Editing a minibinder against an Apea-like HEPN domain-containing protein

Our target is an Apea-like HEPN domain-containing protein from Pseudomonadota, or possibly one domain of it: MPWTLGLVEAMGAVELIDRLNLETKNRIILILLDSNFEIALKEFIVHRSDLFPFPKYNDAKIAEIFSKRHLVLNEIKSRVDIPKELIEKAKHYYGLRNKFIHERATVDVTDRDIKNYRAVVAKTLNILFDLNFPKSA

Our starting design is a minibinder of 79 residues: MSADEFAREIMRALLSVLFRVARGDISSEEARRELSAVARKIESSPHASEEVRLLFEGVAELAERIEELRRVFSEYRLN

Predicted complex (target, then binder):
Amino acid sequence: MPWTLGLVEAMGAVELIDRLNLETKNRIILILLDSNFEIALKEFIVHRSDLFPFPKYNDAKIAEIFSKRHLVLNEIKSRVDIPKELIEKAKHYYGLRNKFIHERATVDVTDRDIKNYRAVVAKTLNILFDLNFPKSA
Amino acid sequence: MSADEFAREIMRALLSVLFRVARGDISSEEARRELSAVARKIESSPHASEEVRLLFEGVAELAERIEELRRVFSEYRLN
Repeated sequence: MPWTLGLVEAMGAVELIDRLNLETKNRIILILLDSNFEIALKEFIVHRSDLFPFPKYNDAKIAEIFSKRHLVLNEIKSRVDIPKELIEKAKHYYGLRNKFIHERATVDVTDRDIKNYRAVVAKTLNILFDLNFPKSA
Repeated sequence: MSADEFAREIMRALLSVLFRVARGDISSEEARRELSAVARKIESSPHASEEVRLLFEGVAELAERIEELRRVFSEYRLN
């Protein structure tokens, strides 16, 4: 299966879950969205060897970059023309996810947070992979 | 198996169930059984990261609410 098909499926699942009346809805969406975003960002670096060529991007370098979300985002921004505001928002919502994981009893993930993070992910993926979210499919 | 590999396996399994429900390719009982199995796999695995373990509660709720899931997905996707 093409790895980009998995990204489309994940974003579709997020949209469907958002329509459910579940107590855990926003928590499910946040985790699915963030996990698939991370996978997509890493796969972009691995897939685009024309932008991230050997020998600079050897196994040790890739492991170093993959160790922190901020390094992944910064490395991609160095090679792809992504609006600065979009990168800063991506870092912001990663921070929210980290707070939720560590402090979930005191951190509320609102409908607005989810809406905004979905938009950030969709815009970033559209730039990186020429995807059209939301797309009628 | 690494934590990353386990996370991808869990996500793949979850998405597979959700889309088969949306397409009408799976009964509510089969879907509930598969979602419960995903939840148990998360709960029992030494490879589950903290992030994946937090998904357990959501997967369990999806299984519990399978008829609502089926209704909403059917209305949204099939017609």

The site is mostly helical. The target offers nonpolar side chains, including L16, L20, I28, I31, L32 and I101, alongside charged ones such as R19, R97 and R104. The binder meets them with helices 1, 3 and 4. Every structure and every verdict on binding here comes from computation, with no experiment behind it. Each step edits the running best, which at first is the starting design.

1. We begin with R to Y at position 77, in helix 4, where the arginine has no steady contact with the target. The prediction is essentially unchanged, so R77 stays. The tyrosine only grazes the target's L16, probably too lightly to matter.

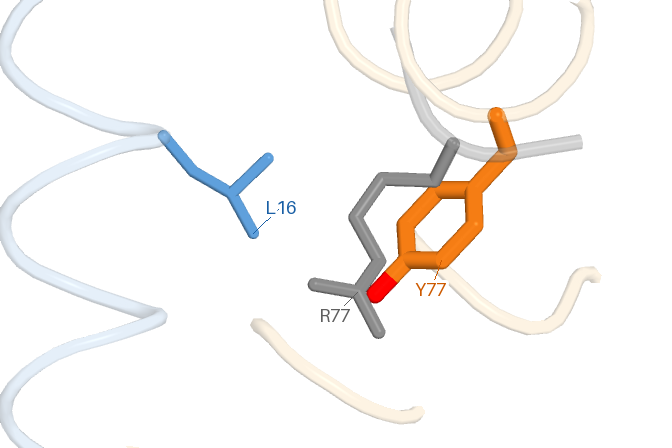
R to Y at position 77 near the target's L16, with the old side chain gray, the new one orange and target residues blue. Here and below, any dashes link polar atoms that lie close in one sampled model; only those that persist from model to model count as bonds in the text.

2. Next comes F to M at position 19, in helix 1, where the ring rests against the target's E9 and G12. This edit is expected to help, and it enters the running best. Methionine keeps the contact with E9, and its flexible chain may fit this helical surface more easily than a rigid ring.

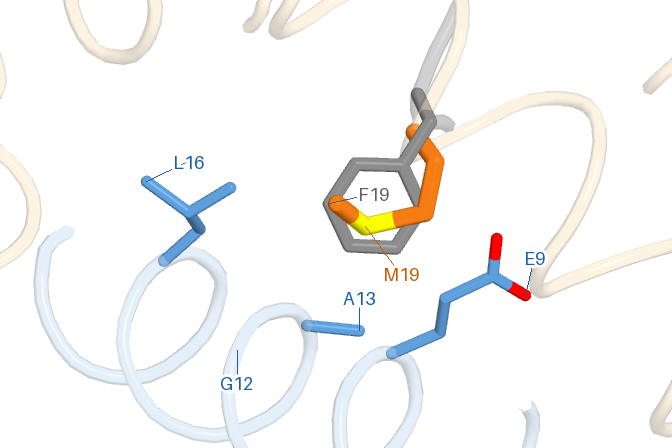
F to M at position 19, with the target's E9, G12, A13 and L16.

3. In helix 3, we try L to A at position 55, whose leucine lies against the target's I31. The predicted loss is large, and we keep leucine. The variant cannot be placed on the target with confidence, so we can only infer that alanine leaves a nonpolar space unfilled.

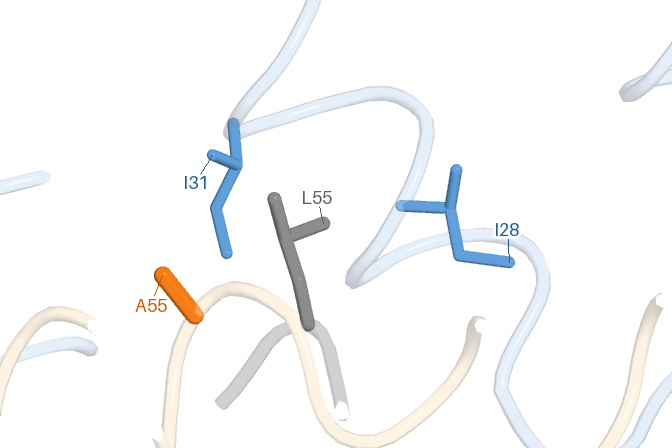
L to A at position 55, overlaid on the earlier pose, with the target's I28 and I31.

4. Now take L to V at position 55, replacing the same leucine on the target's I31. This too is expected to hurt badly and is dropped. Again no reliable placement emerges. Valine is nonpolar but shorter, so both results suggest that leucine's reach matters.

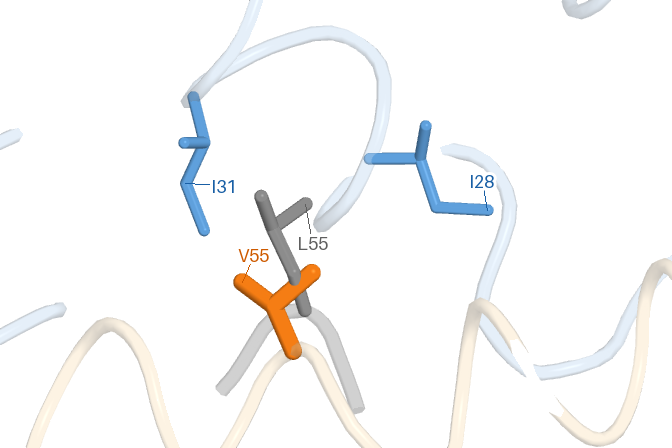
L to V at position 55, overlaid on the earlier pose, with the target's I28 and I31.

5. In helix 4, F to Y at position 73 adds a hydroxyl to a ring touching the target's L16 and L20. We get a predicted gain and carry it forward. Tyrosine stays on L16 alone. Elsewhere, the binder's M11 picks up the target's N36 and I39, and the binder's E50 forms a salt bridge with the target's R104, while some other contacts disappear. The benefit may come from this wider resettling.

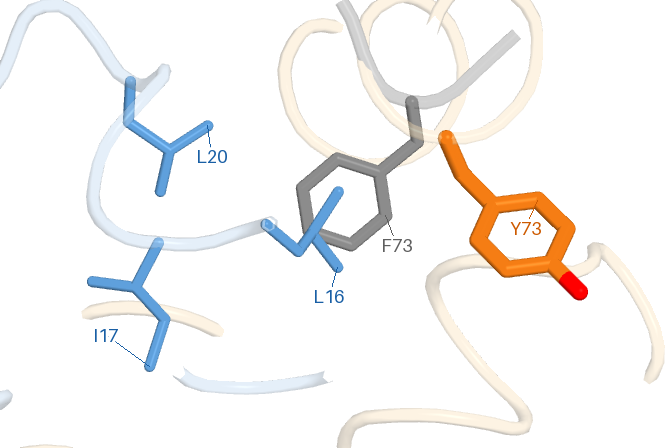
F to Y at position 73, with the target's L16, I17 and L20.

6. Consider E to H at position 50, in helix 3, where glutamate touches the target's I101 and pairs with its R104. The result is a large predicted loss, so E50 remains. Histidine still touches I101 and hydrogen bonds to its backbone, but the salt bridge is gone. A negative charge seems more valuable here than that new bond.

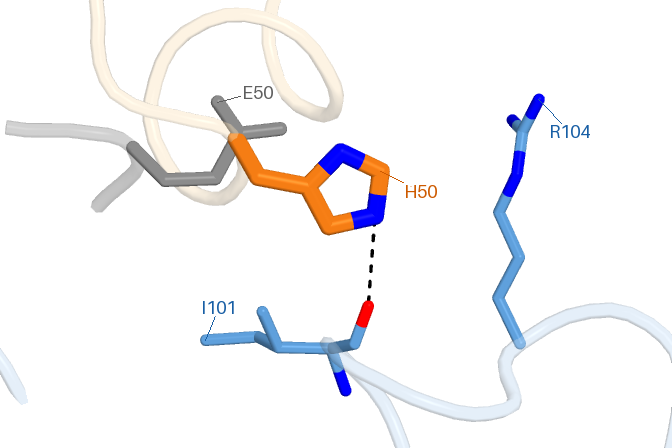
E to H at position 50, with the target's I101 and R104.

7. This step makes R to L at position 65, a loop residue leaning on the target's L22. It is expected to hurt greatly, and we set it aside. Leucine also touches L22, so the local contacts do not explain the result. Farther off, the binder's M11 loses the target's S35 and N36, perhaps reflecting a shifted fit.

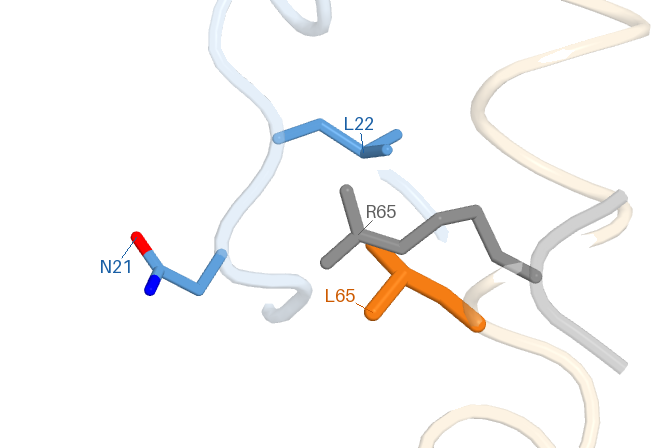
R to L at position 65, with the target's N21 and L22.

8. Two edits come together: L to W at position 15 and L to M at position 62. The first leucine, in helix 1, touches the target's A10, and the second, in helix 3, its I17 and I28. The pair brings a large predicted loss and is discarded. No trustworthy arrangement of the complex is found. Tryptophan may be too bulky, but we cannot separate its effect from methionine's.

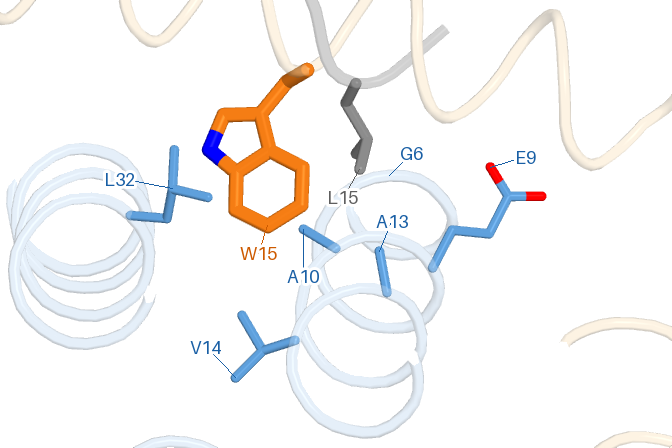
L to W at position 15, with the target's G6, E9, A10, A13, V14 and L32.

9. We turn to L to E at position 54, in helix 3, where leucine sits against the target's I101 and R104. The predicted loss is large, and leucine stays. Glutamate forms a salt bridge with R104 but leaves I101. Apparently the charge pair cannot repay the lost nonpolar packing.

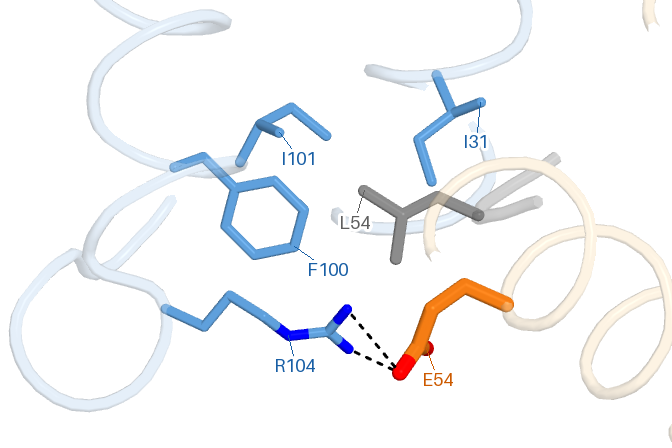
L to E at position 54, with the target's I31, F100, I101 and R104.

10. Here we combine R to H at position 65 with V to A at position 72. The loop arginine touches the target's L22, and the valine, in helix 4, its L16, R19 and L20. Together they are expected to help, and both join the running best. Histidine holds on to L22, while alanine only brushes valine's partners. Smaller side chains may let this region settle better, though neither edit can take the credit alone.

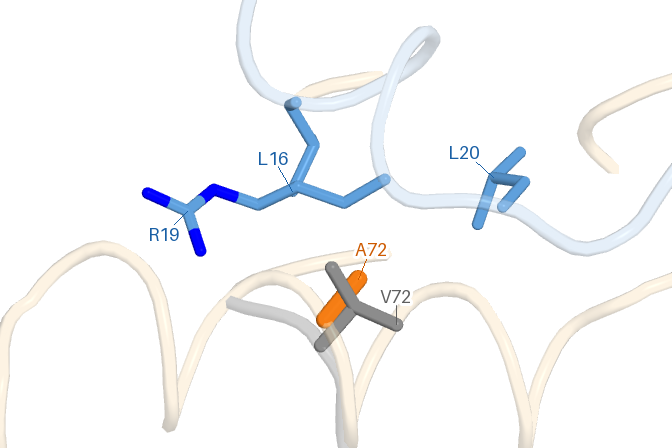
V to A at position 72, with the target's L16, R19 and L20.

11. Back in helix 1, we make A to G at position 22, where alanine just reaches the target's L16. A large predicted loss follows, so we keep alanine. Glycine has no steady target contact, and the binder's D4 loses its salt bridge to the target's K42. Glycine tends to loosen helices, which could unsettle helix 1.

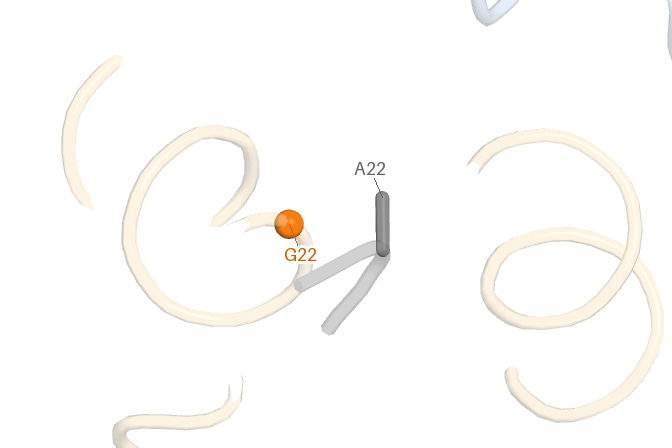
A to G at position 22, with the old binder overlaid on the new pose.

12. In the same helix comes M to K at position 11, where methionine lies across the target's S35, N36 and I39. This is expected to hurt and is not kept. Lysine touches S35 and I39 and hydrogen bonds to S35, but misses N36. Holding a charge in this spot may cost more than the bond returns.

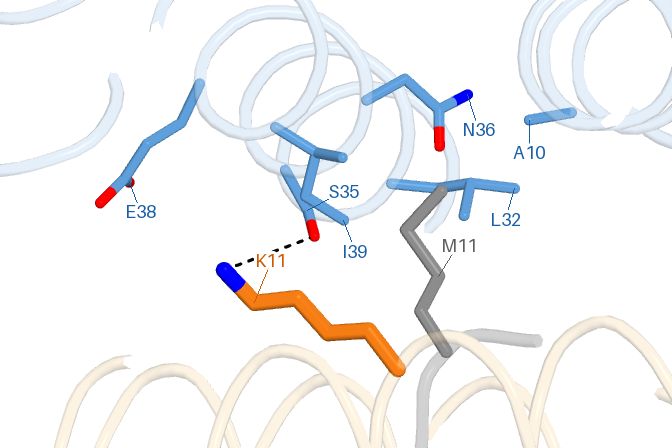
M to K at position 11, with target residues including S35, N36 and I39.

13. Now we pair V to A at position 21, in helix 1, with E to Q at position 30, in helix 2. Neither original residue steadily touches the target. The outcome is a predicted loss, leaving the running best as it is. The new residues make no steady contact either, yet the binder's D4 parts from the target's K42. The effect is presumably indirect and cannot be pinned on either edit.

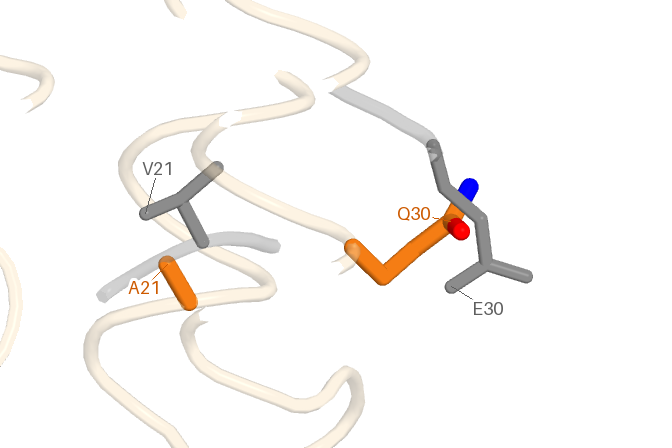
V to A at position 21 and E to Q at position 30.

14. We try L to D at position 54, where leucine now touches the target's I31, I101 and R104. It is expected to hurt severely, and leucine remains. Aspartate touches I31 and pairs with R104, but both it and the binder's E50 lose the target's I101. As with glutamate, a salt bridge seems a poor trade for covering that nonpolar surface.

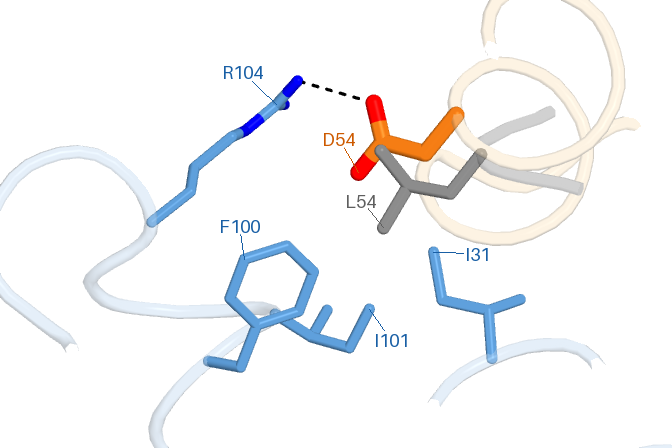
L to D at position 54, with the target's I31, F100, I101 and R104.

15. In helix 4, we make E to L at position 68. Glutamate rests on the target's L20 and N21 and hydrogen bonds to the backbone of N21. We see a predicted loss and retain glutamate. Leucine only skims those residues, and its side chain cannot form that bond, which is the likely cost.

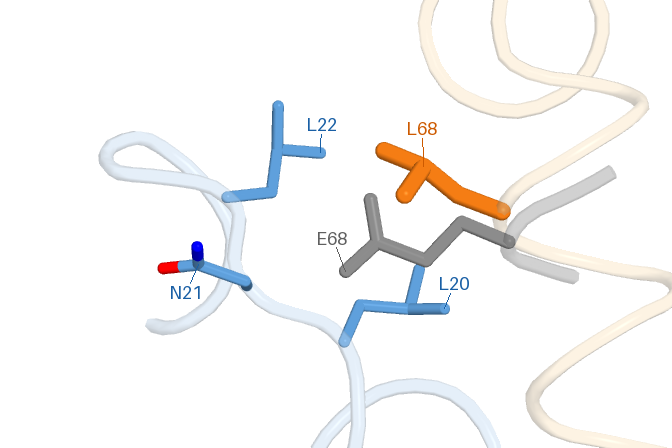
E to L at position 68, with the target's L20, N21 and L22.

16. This step joins L to I at position 15 with L to D at position 54. The first leucine touches the target's A10 and L32, and the second its I31, I101 and R104. The predicted loss is large, and neither edit is kept. Isoleucine meets the target's E9, A10 and A13, while aspartate pairs with the target's R27. Aspartate alone already gives a large predicted loss, so we learn little about isoleucine.

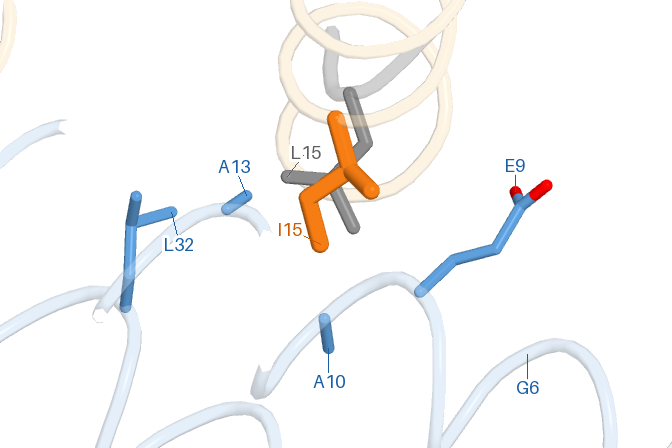
L to I at position 15, with the target's G6, E9, A10, A13 and L32.

The overall best is the design from step 10, a large predicted gain over the start, with a confidently modelled interface. It carries F to M at position 19, R to H at position 65, V to A at position 72 and F to Y at position 73.

Its sequence is: MSADEFAREIMRALLSVLMRVARGDISSEEARRELSAVARKIESSPHASEEVRLLFEGVAELAEHIEELRRAYSEYRLN

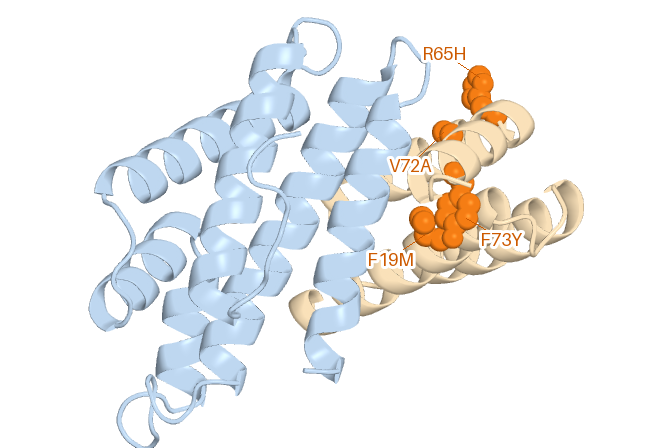
The final complex, with the target pale blue, the binder pale orange and side chains that differ from the start as orange spheres.

So what does this target want? The predictions favor a nonpolar center, with binder leucines at 54 and 55 covering the target's I31, L32 and I101. The binder's L15, L18, L62 and L69 extend that surface, although none is tested alone. Methionine is preferred to lysine at binder position 11 and to phenylalanine at 19. Tyrosine is favored at 73, and histidine at 65 with alanine at 72 is favored as a pair.

Around that center, the predictions favor glutamate at binder position 50, facing the target's R104, and at 68, reaching the backbone of the target's N21. The binder's D4, R8 and E51 add modelled salt bridges to the target's K42, E43 and R97, respectively. The predictions argue against shortening the side chain at binder position 55, or placing an acid at 54, leucine at 65 or glycine at 22. At positions 11, 50 and 54, a new polar bond comes with a predicted loss, so always weigh what an edit adds against what the old side chain provides.